# A nanobody interface on a viral acid phosphatase

The target is an acid phosphatase from an unclassified member of the Zobellviridae, and the sequence shown may be one domain of it. The site is mostly helical, with a short loop connecting helical parts. All structures and binding effects described here come from computation, not experiment.

Target sequence: MPWLKQLTLEQRANLIAARKVFVIDLDGTLFDGTHRVHLLPKGDGATCDQWVEFNKACVDDTPIRANIEMVVLALAKDPDLVPVIVTGRGEQARAQTEECNAKHLPYCLKYAPLIMRPADDHRTARHFKDEVFRWMEATLIIDDDPAIIALAAEMNIPYIQVPSLCAAVQSGKAGAGQGGQK

Starting nanobody (VHH): QVQLQESGGGLVQPGGSLRLSCAASGLDFNLYVMGWFRQAPGKEREFVAMIVFSSGSTDYADSVKGRFTISRDNGKNTVYLQMDSLKPEDTAVYYCAAVSVFVTGDHKASTYGSWGQGTQVTVSS

Folding the sequences together gives this model.
């Protein structure tokens, strides 16, 4: 599991010891990336570089304040709930993701563990997140993507589904990596 | 209601070490970022280090990375700053500070809502 290297030894130990793990999505959940939809790769020949260009534009994303506040309220009311951010966004955009998160997220999320799709992981966001959810024994998720909500339901994980922002983003161009599937 | 108390300051030679402590009352550290700031004469308070108390996640000013270590003791509501390889430039009043983990902010002093009275650290040859 190459994405485990993105976590420090302390972060891994904390997630393993946690009584409740709250998995939080980025695109369409905490951040509105509709400004960069024009960068979505087109057609069957989408390259890794085209996805990297799309994902790095996340530095200019705007926060979805209502969803951020809902996550904050959950964390404030349940001290056993440990947040982790898990995104289908490729790790090549890690610097831009961290910059945007630092600008807009409260400390509890800004310094939460951040798991991104490894550069060589060409699986769908659903397959990638399935592996991550199983490893950390996720106990609650928040996501806008119906495929991820279906995954949580199949795993018997409680979930919060937030509204999808853009049909083009949901049609499988964003967050799918090389697979392009919804 | 929230009270922060620093201790452990003093005079030390260059290359020496000190350990600062910050004890708190009136707050649940698990809901807070605990930070250390310092202020040299004639200068602004500057960020030194912070810890998200519940998770142990830390961040440091570039000027102290590799020399200073922030840590916590969950059992005592106490945060420590271990300062190694001290330089004359580290001479300042060191302040403990706190801000809720639910605040959006940066490493500016204006972001932190609660402050200790400070402890003097002097590094002199």
């Amino acid at each position: 599991m190459p994405w485990l290297k993105q976590l420090t030894l302390e972060q891994r130990a904390n997630l393993i010891a946690a009584r409740k793990v709250f998995v939080i999505d980025l695109d369409g959940t905490l951040f509105d990336g509709t400004h960069r939809v024009h960068l979505l790769p087109k057609g069957d020949g989408a390259t890794c570089d085209q996805w990297v260009e799309f994902n790095k534009a996340c530095v200019d994303d705007t926060p979805i304040r209502a969803n951020i506040e809902m996550v904050v309220l959950a964390l404030a009311k349940d001290p056993d709930l440990v947040p982790v951010i898990v995104t289908g966004r490729g790790e090549q955009a890690r610097a831009q993701t961290e910059e945007c998160n630092a600008k807009h997220l409260p400390y509890c999320l800004k310094y939460a563990p951040l798991i991104m799709r490894p550069a060589d992981d060409h699986r769908t966001a659903r397959h990638f997140k399935d592996e991550v959810f199983r490893w950390m024994e996720a106990t609650l998720i928040i996501d806008d993507d119906p495929a991820i909500i279906a995954l949580a339901a199949e795993m018997n994980i409680p979930y919060i589904q937030v509204p999808s922002l853009c049909a083009a983003v949901q049609s499988g161009k964003a967050g799918a990596g090389q697979g392009g599937q919804k | 209601q929230v009270q922060l108390q620093e201790s452990g300051g003093g005079l030390v030679q260059p290359g020496g070490s000190l350990r600062l402590s910050c004890a708190a009352s009136g707050l649940d550290f698990n809901l807070y970022v605990m930070g250390w700031f310092r202020q040299a004469p004639g200068k602004e308070r500057e960020f030194v280090a912070m810890i998200v108390f519940s998770s142990g996640s830390t961040d440091y000013a570039d000027s102290v990375k590799g020399r200073f270590t922030i840590s916590r003791d969950n059992g005592k509501n106490t945060v420590y700053l271990q300062m190694d390889s001290l330089k004359p430039e580290d001479t300042a009043v060191y302040y403990c500070a706190a801000v809720s983990v639910f605040v959006t902010g940066d490493h500016k002093a204006s972001t932190y809502g609660s402050w200790g009275q400070g402890t003097q650290v002097t590094v002199s040859s």

Residues are numbered sequentially along each chain, not by an antibody scheme. The binder's CDR3 runs along target residues H104 to Y111 and reaches the nonpolar patch of V72, L75 and A76. CDR2 meets target Y111 and N14, and framework R72 forms a salt bridge with target E10. Every change is made in the binder, and each mutant is built from and compared with the current lead, initially the starting design.

## Around target Y111 and the nonpolar patch

The first mutant combines S55D in CDR2 with H107F in CDR3. The backbone of S55 hydrogen-bonds to target N14, and H107 to target Y111. The predicted grip on the target loosens greatly, and no reliable binding arrangement emerges. Phenylalanine cannot replace histidine's hydrogen bond, and aspartate adds a charge near target E10, so either could be responsible.

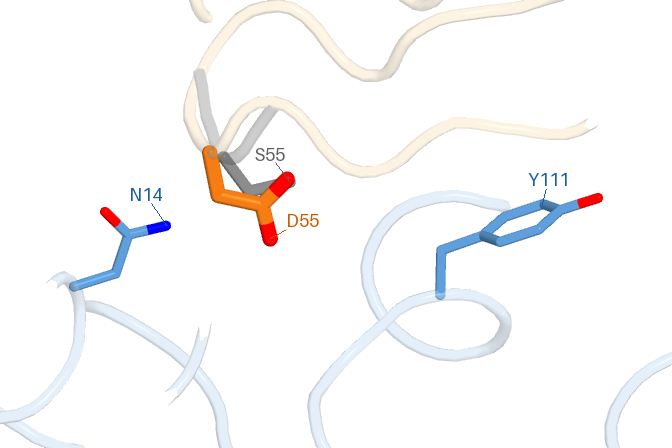
S55D near target N14 and Y111, with the mutant laid onto the earlier pose; the old side chain is gray, the new one orange and target residues blue. Dashes in these pictures mark polar contacts in a single prediction; the text follows the consensus of the predictions, so the two can differ.

M50G and T104L alter a CDR2 methionine resting against target Y111 and a CDR3 threonine touching target H104 and L105. Once they are made, the modelled interaction is severely undermined. The binder cannot be placed with confidence. Glycine removes a whole side chain from beside the tyrosine, a plausible cost, although leucine may contribute.

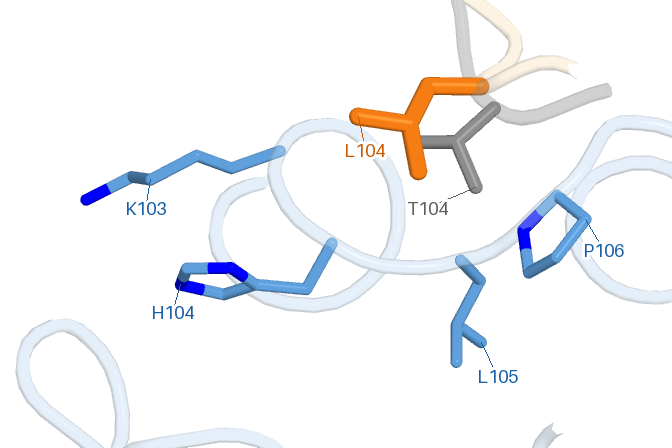
T104L beside target K103, H104, L105 and P106.

S57F and D59F replace two polar CDR2 residues. S57 hydrogen-bonds to the backbone of target Y111, while D59 both hydrogen-bonds to that tyrosine and lies against it. The calculation suggests much poorer binding. Both phenylalanines touch Y111, but the hydrogen bonds are gone, as are the contacts of binder V52, S55 and R72. Binder T104 gains a hydrogen bond to the backbone of target H104, and binder H107 leans on Y111. Added aromatic surface seems a poor exchange for the original polar contacts.

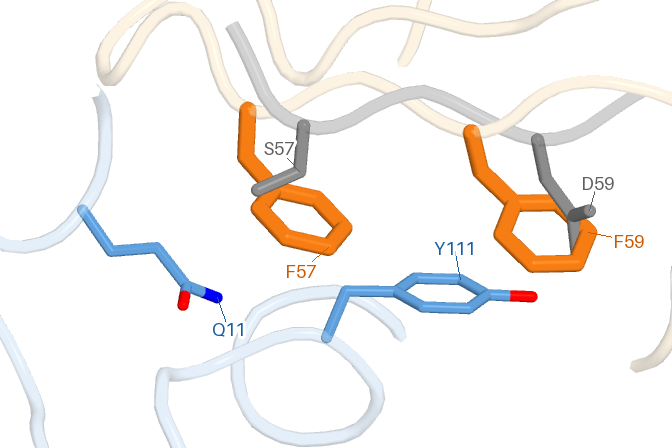
S57F and D59F with target Q11 and Y111.

D59E lengthens the acid beside target Y111, and F102I replaces the CDR3 ring that spans target V72, L75, A76 and C108. In the model, the pair appears highly detrimental to binding. E59 retains aspartate's contacts, but I102 reaches only V72. Binder N30 and L31 pick up target P79 and A76, while the R72 salt bridge and the T104 contact with target H104 lapse. Reduced coverage of the nonpolar patch is the likeliest explanation.

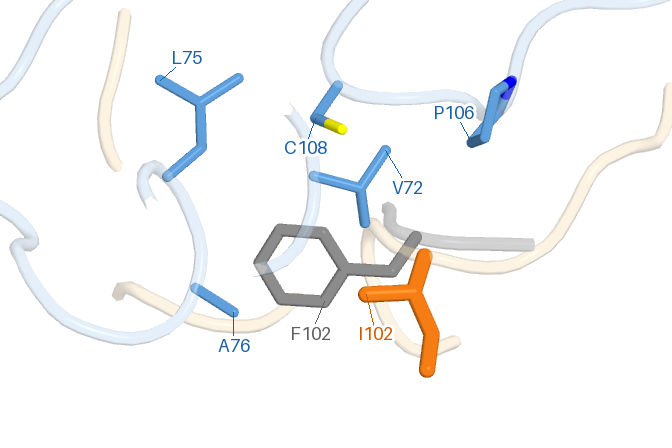
F102I facing target V72, L75, A76, P106 and C108.

D59F is next paired with T111S, which shortens a CDR3 threonine lying against target Y107. The predicted effect is a sharp reduction in binding. F59 touches target Y111 without hydrogen-bonding to it, binder H107 also settles against Y111, and S111 only grazes target Y107. Each tyrosine thus loses something, and both losses may matter.

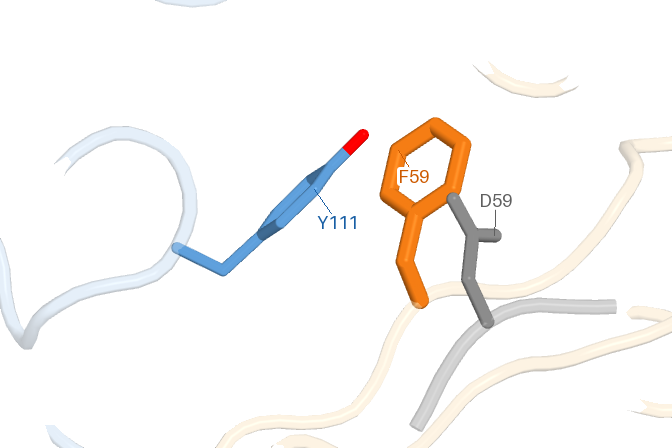
D59F beside target Y111.

## Backbone contacts and their neighbors

S55G and G105L change residues whose backbones hydrogen-bond to target N14 and K110, respectively. If both are applied, binding is expected to fall steeply. The model finds no dependable placement. A backbone contact can still depend on the side chain: introducing glycine loosens a loop, and replacing it can forbid a tight turn.

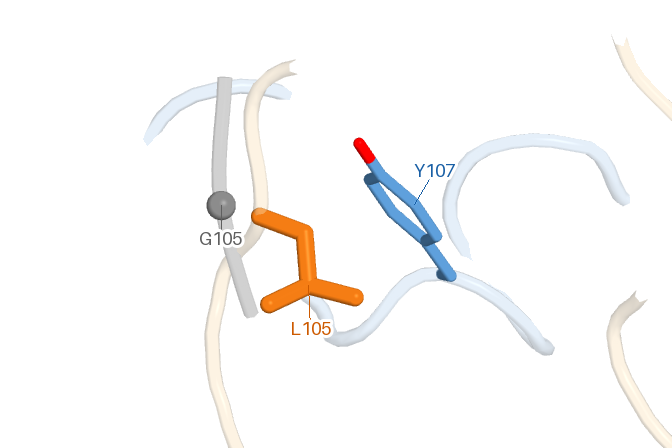
G105L near target Y107.

G56E and G105S replace two glycines, one at the fringe of target E10 and the other bonded to target K110. The computed grip loosens drastically, leaving the complex poorly defined. Glutamate may be repelled by E10, and even serine may be too large at binder position 105. The pairing cannot separate these possibilities.

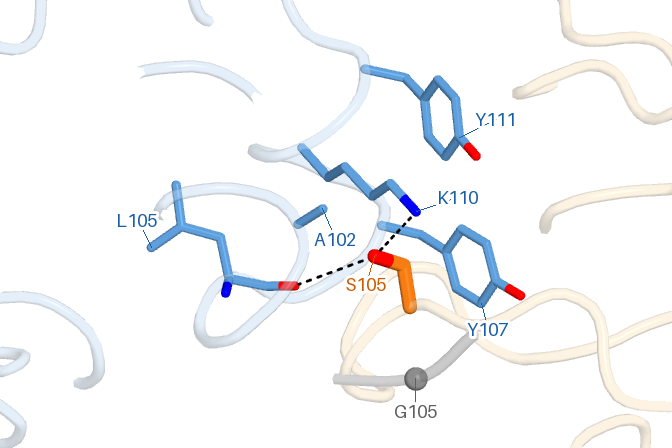
G105S among target A102, L105, Y107, K110 and Y111.

S100Y enlarges a CDR3 residue that brushes target Y107, and H107I replaces the histidine hydrogen-bonded to target Y111. With both made, the predicted interaction is badly undermined. Y100 remains peripheral, while I107 makes only nonpolar contact with the two target tyrosines. Binder S54 and S57 gain hydrogen bonds to target N14 and Q11, but D59 loses Y111 and T104 loses target H104. The loss of polar partners for Y111 probably outweighs the gains.

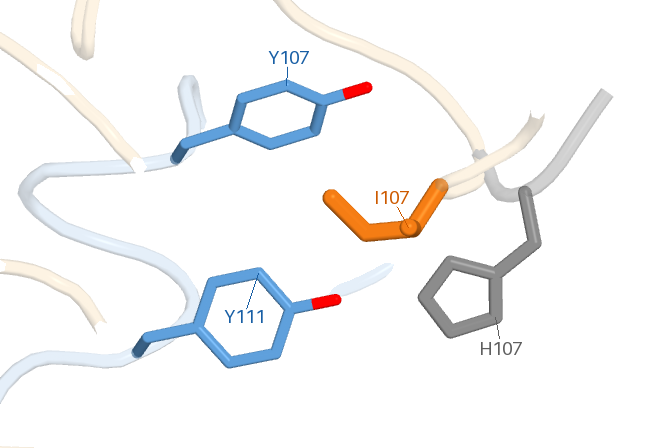
H107I beside target Y107 and Y111.

V101W is combined with G105L. V101 touches target C108 and forms backbone-to-backbone hydrogen bonds with target Y107 and C108, while G105 bonds to target K110. Modelling suggests far poorer binding and yields no trustworthy complex. Tryptophan may crowd the closely paired backbones, though every mutant that replaces G105 fares similarly.

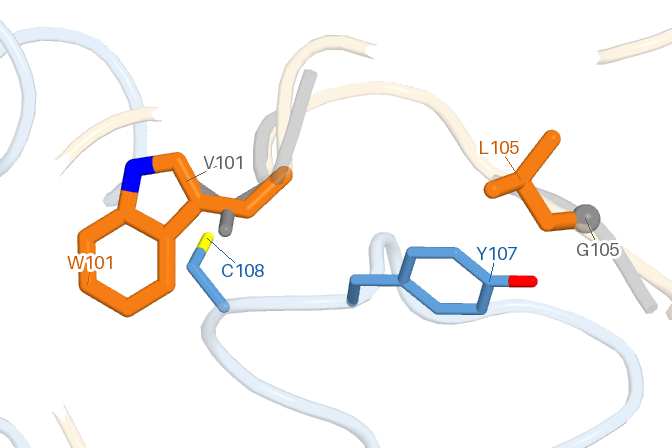
V101W and G105L near target Y107 and C108.

F102S changes the ring covering the target's nonpolar patch, and D106K reverses the charge of a residue whose backbone bonds to target Y107. The combination appears strongly detrimental to predicted binding. Its position on the target is uncertain. Serine offers little to a greasy surface, and lysine would bring positive charge near target K110.

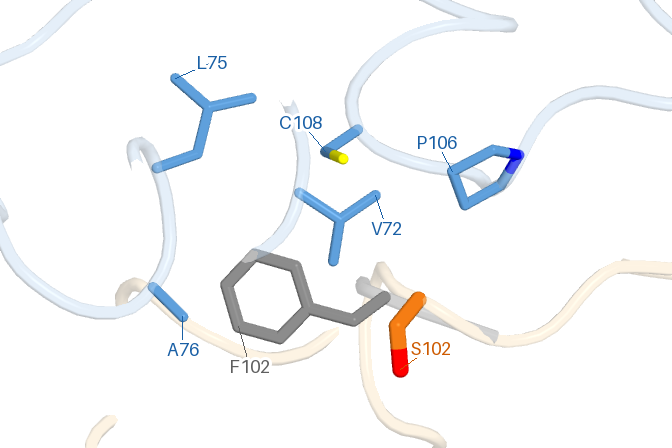
F102S, laid onto the earlier pose, facing target V72, L75, A76, P106 and C108.

S55G and G56S swap adjacent CDR2 residues, the first bonded to target N14 and the second skimming target E10. Their computed effect is to reduce binding greatly. Neither new residue holds a lasting contact, and the binder shifts. Its V52 moves from target Y111 to Y107 and C108, and D28 forms a salt bridge with target K77, while the R72 salt bridge and the V101 backbone bond to Y107 break. The order of serine and glycine may set the shape of this turn.

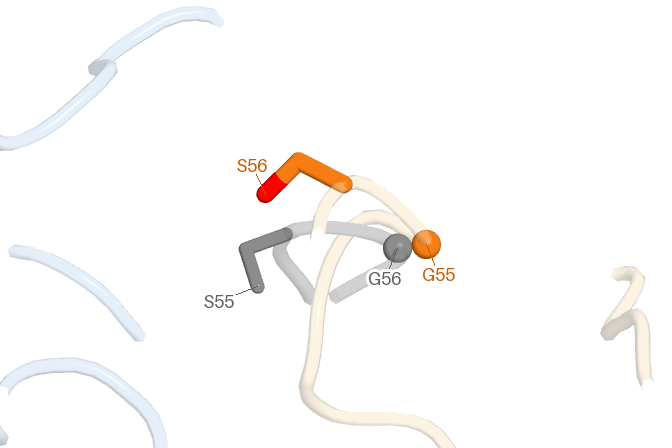
S55G and G56S, with the old binder laid onto the new pose and no target residue close enough to draw.

S57I and D106Y put bulky side chains on the serine bonded to the backbone of target Y111 and the aspartate whose backbone bonds to target Y107. If they are introduced, binding is predicted to drop far below the current lead. No convincing arrangement is found. Crowding at either position, or removal of the acid near target K110, could explain this.

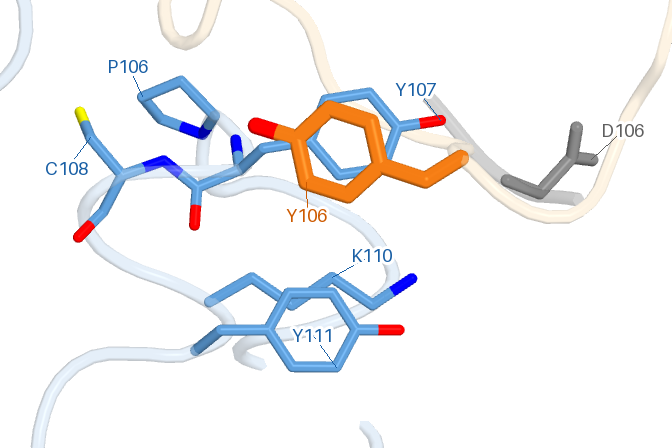
D106Y, laid onto the earlier pose, near target P106, Y107, C108, K110 and Y111.

## Side chains along target H104 to Y111

S57A and H107N change two hydrogen-bonding partners of target Y111. The predicted grip tightens, and this mutant becomes the current lead. A57 makes only glancing contact with Y111, whereas N107 hydrogen-bonds to both target Y107 and Y111. A compact amide seems well suited to linking the tyrosines, although neither change is tested alone. Since serine's bond proves dispensable here, bulk is a more likely problem with phenylalanine and isoleucine at position 57.

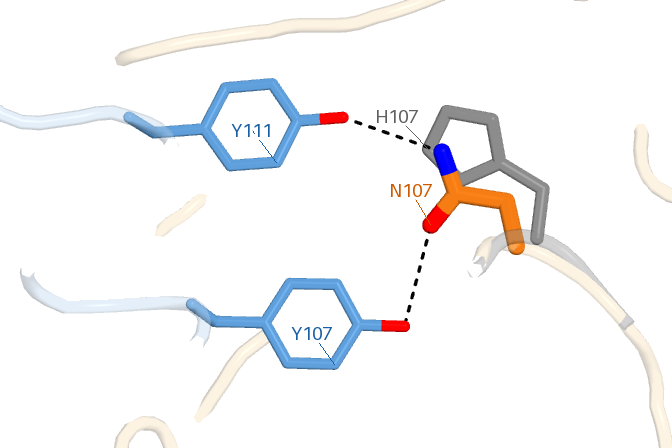
H107N beside target Y107 and Y111.

On this background, V52L lengthens a CDR2 residue touching target Y111, and T104V removes the hydroxyl from the residue beside target H104 and L105. Once both are made, the modelled interaction is about the same as in the current lead, and neither is kept. V104 extends its contact to target P106, but L52 only brushes the target tyrosines and the R72 salt bridge disappears. Gains and losses may cancel, or these contacts may count for little.

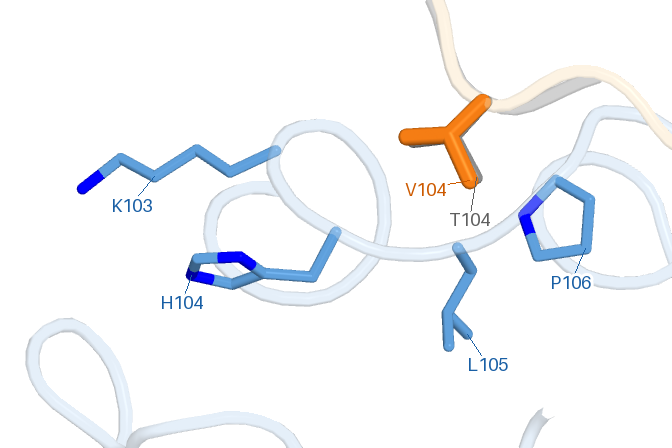
T104V beside target K103, H104, L105 and P106.

T104Y and T111D replace two CDR3 threonines, the first touching target H104 and L105 and the second target Y107. The calculation suggests better binding, and both changes join S57A and H107N in the current lead. Y104 covers target I68, H104, L105 and P106, while D111 stays against target Y107 and adds a hydrogen bond to it. Binder V103 now rests on that tyrosine, N107 bonds to it through the backbone instead of the side chain, and D106 forms a salt bridge with target K110. Broader coverage and added polar contacts probably both help.

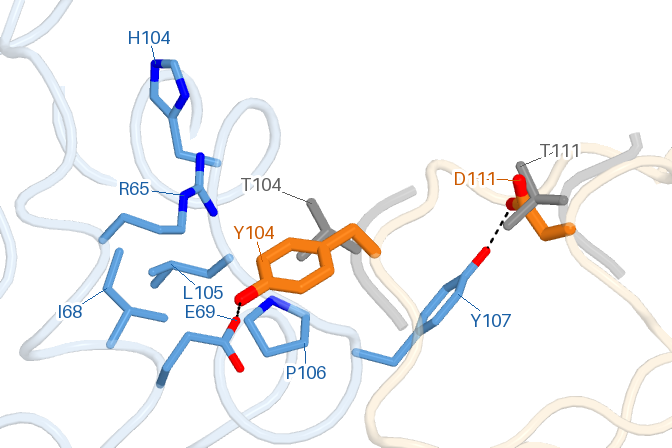
T104Y and T111D with target R65, I68, E69, H104, L105, P106 and Y107.

V52F and F102W enlarge the residues facing target Y111 and the target's nonpolar patch, respectively. By prediction, they appear very detrimental to binding. Both new side chains touch the same target residues as before, so the contacts do not explain the result. An overly tight fit is one possibility.

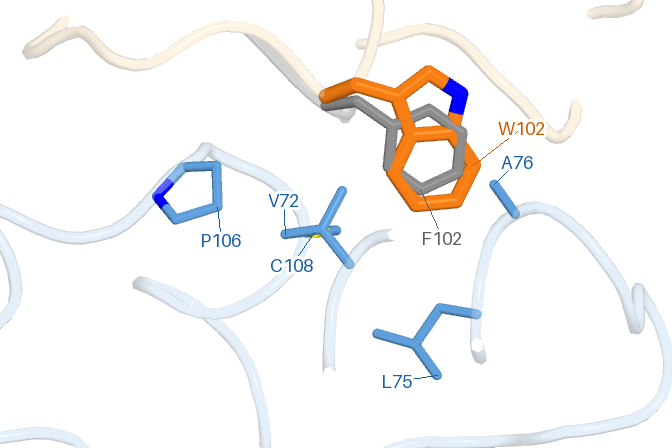
F102W facing target V72, L75, A76, P106 and C108.

V103M and K108W alter CDR3 near target Y107. V103 lies against it and shares a backbone hydrogen bond with it, while K108 scarcely reaches it. The expected effect is a large reduction in binding. M103 keeps the backbone bond but loses the side-chain contact, and W108 finds no stable partner. The R72 salt bridge also goes, along with the packing of binder Y104 on target I68 and binder D111 on Y107. These scattered losses suggest that the loop sits less snugly.

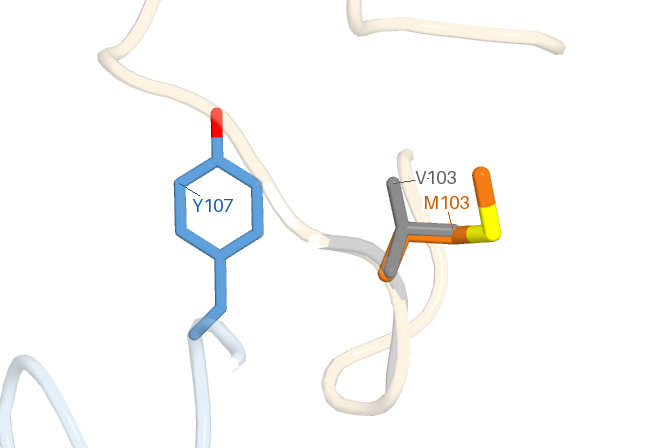
V103M beside target Y107.

Y104L and N107V replace the tyrosine spanning target I68 and H104 to P106, and the asparagine bonded to both target tyrosines. If they are applied, predicted binding goes down sharply, and the model settles on no credible complex. Leucine has less reach than tyrosine, and valine lacks a polar side chain. Either loss could account for the result.

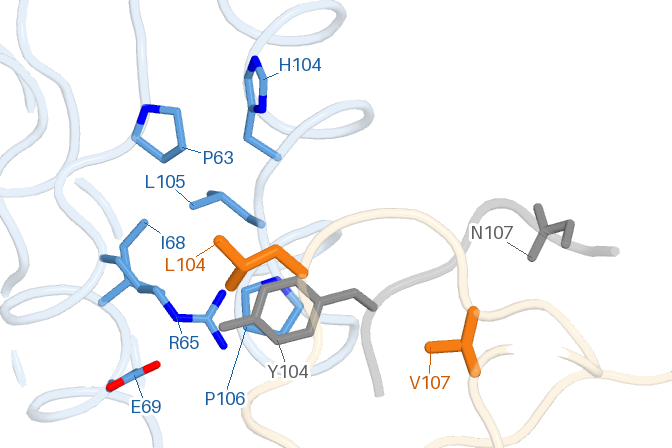
Y104L and N107V, with target P63, R65, I68, E69, H104, L105 and P106 drawn.

## What the target wants from a binder

The best design carries S57A, T104Y, H107N and T111D. It is predicted to bind better than the starting nanobody, and its interface is modelled with confidence.

Final sequence: QVQLQESGGGLVQPGGSLRLSCAASGLDFNLYVMGWFRQAPGKEREFVAMIVFSSGATDYADSVKGRFTISRDNGKNTVYLQMDSLKPEDTAVYYCAAVSVFVYGDNKASDYGSWGQGTQVTVSS

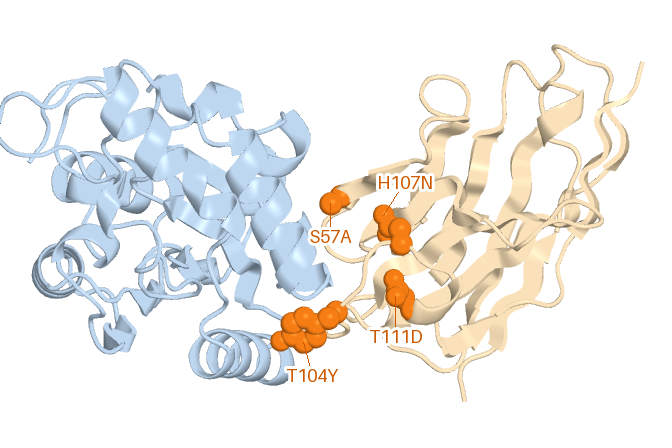
The whole final complex, with the target pale blue, the binder pale orange and side chains that differ from the start as orange spheres.

Because the changes come in pairs, preferences at single positions remain inferences. The predictions favor surrounding target Y107 and Y111 with both nonpolar contact and hydrogen bonds. Binder V33, M50, V52, V99 and V103 supply the former, and D59, N107 and D111 the latter. V101 and V103 also pair CDR3 with the target's backbone.

The predictions further favor phenylalanine at binder position 102 over target V72, L75, A76 and C108, and tyrosine at 104, reaching across the target's loop to I68. They support a small residue at binder position 57, the S55–G56 turn, glycine at 105 and an acid at 106 opposite target K110.

The substitutions to avoid, by these predictions, are nonpolar residues at binder positions 59 and 107, bulk at 57, and any of the tested replacements for G105 or F102. Extra size is favored only where it reaches new target surface while keeping the hydrogen bonds around the two tyrosines.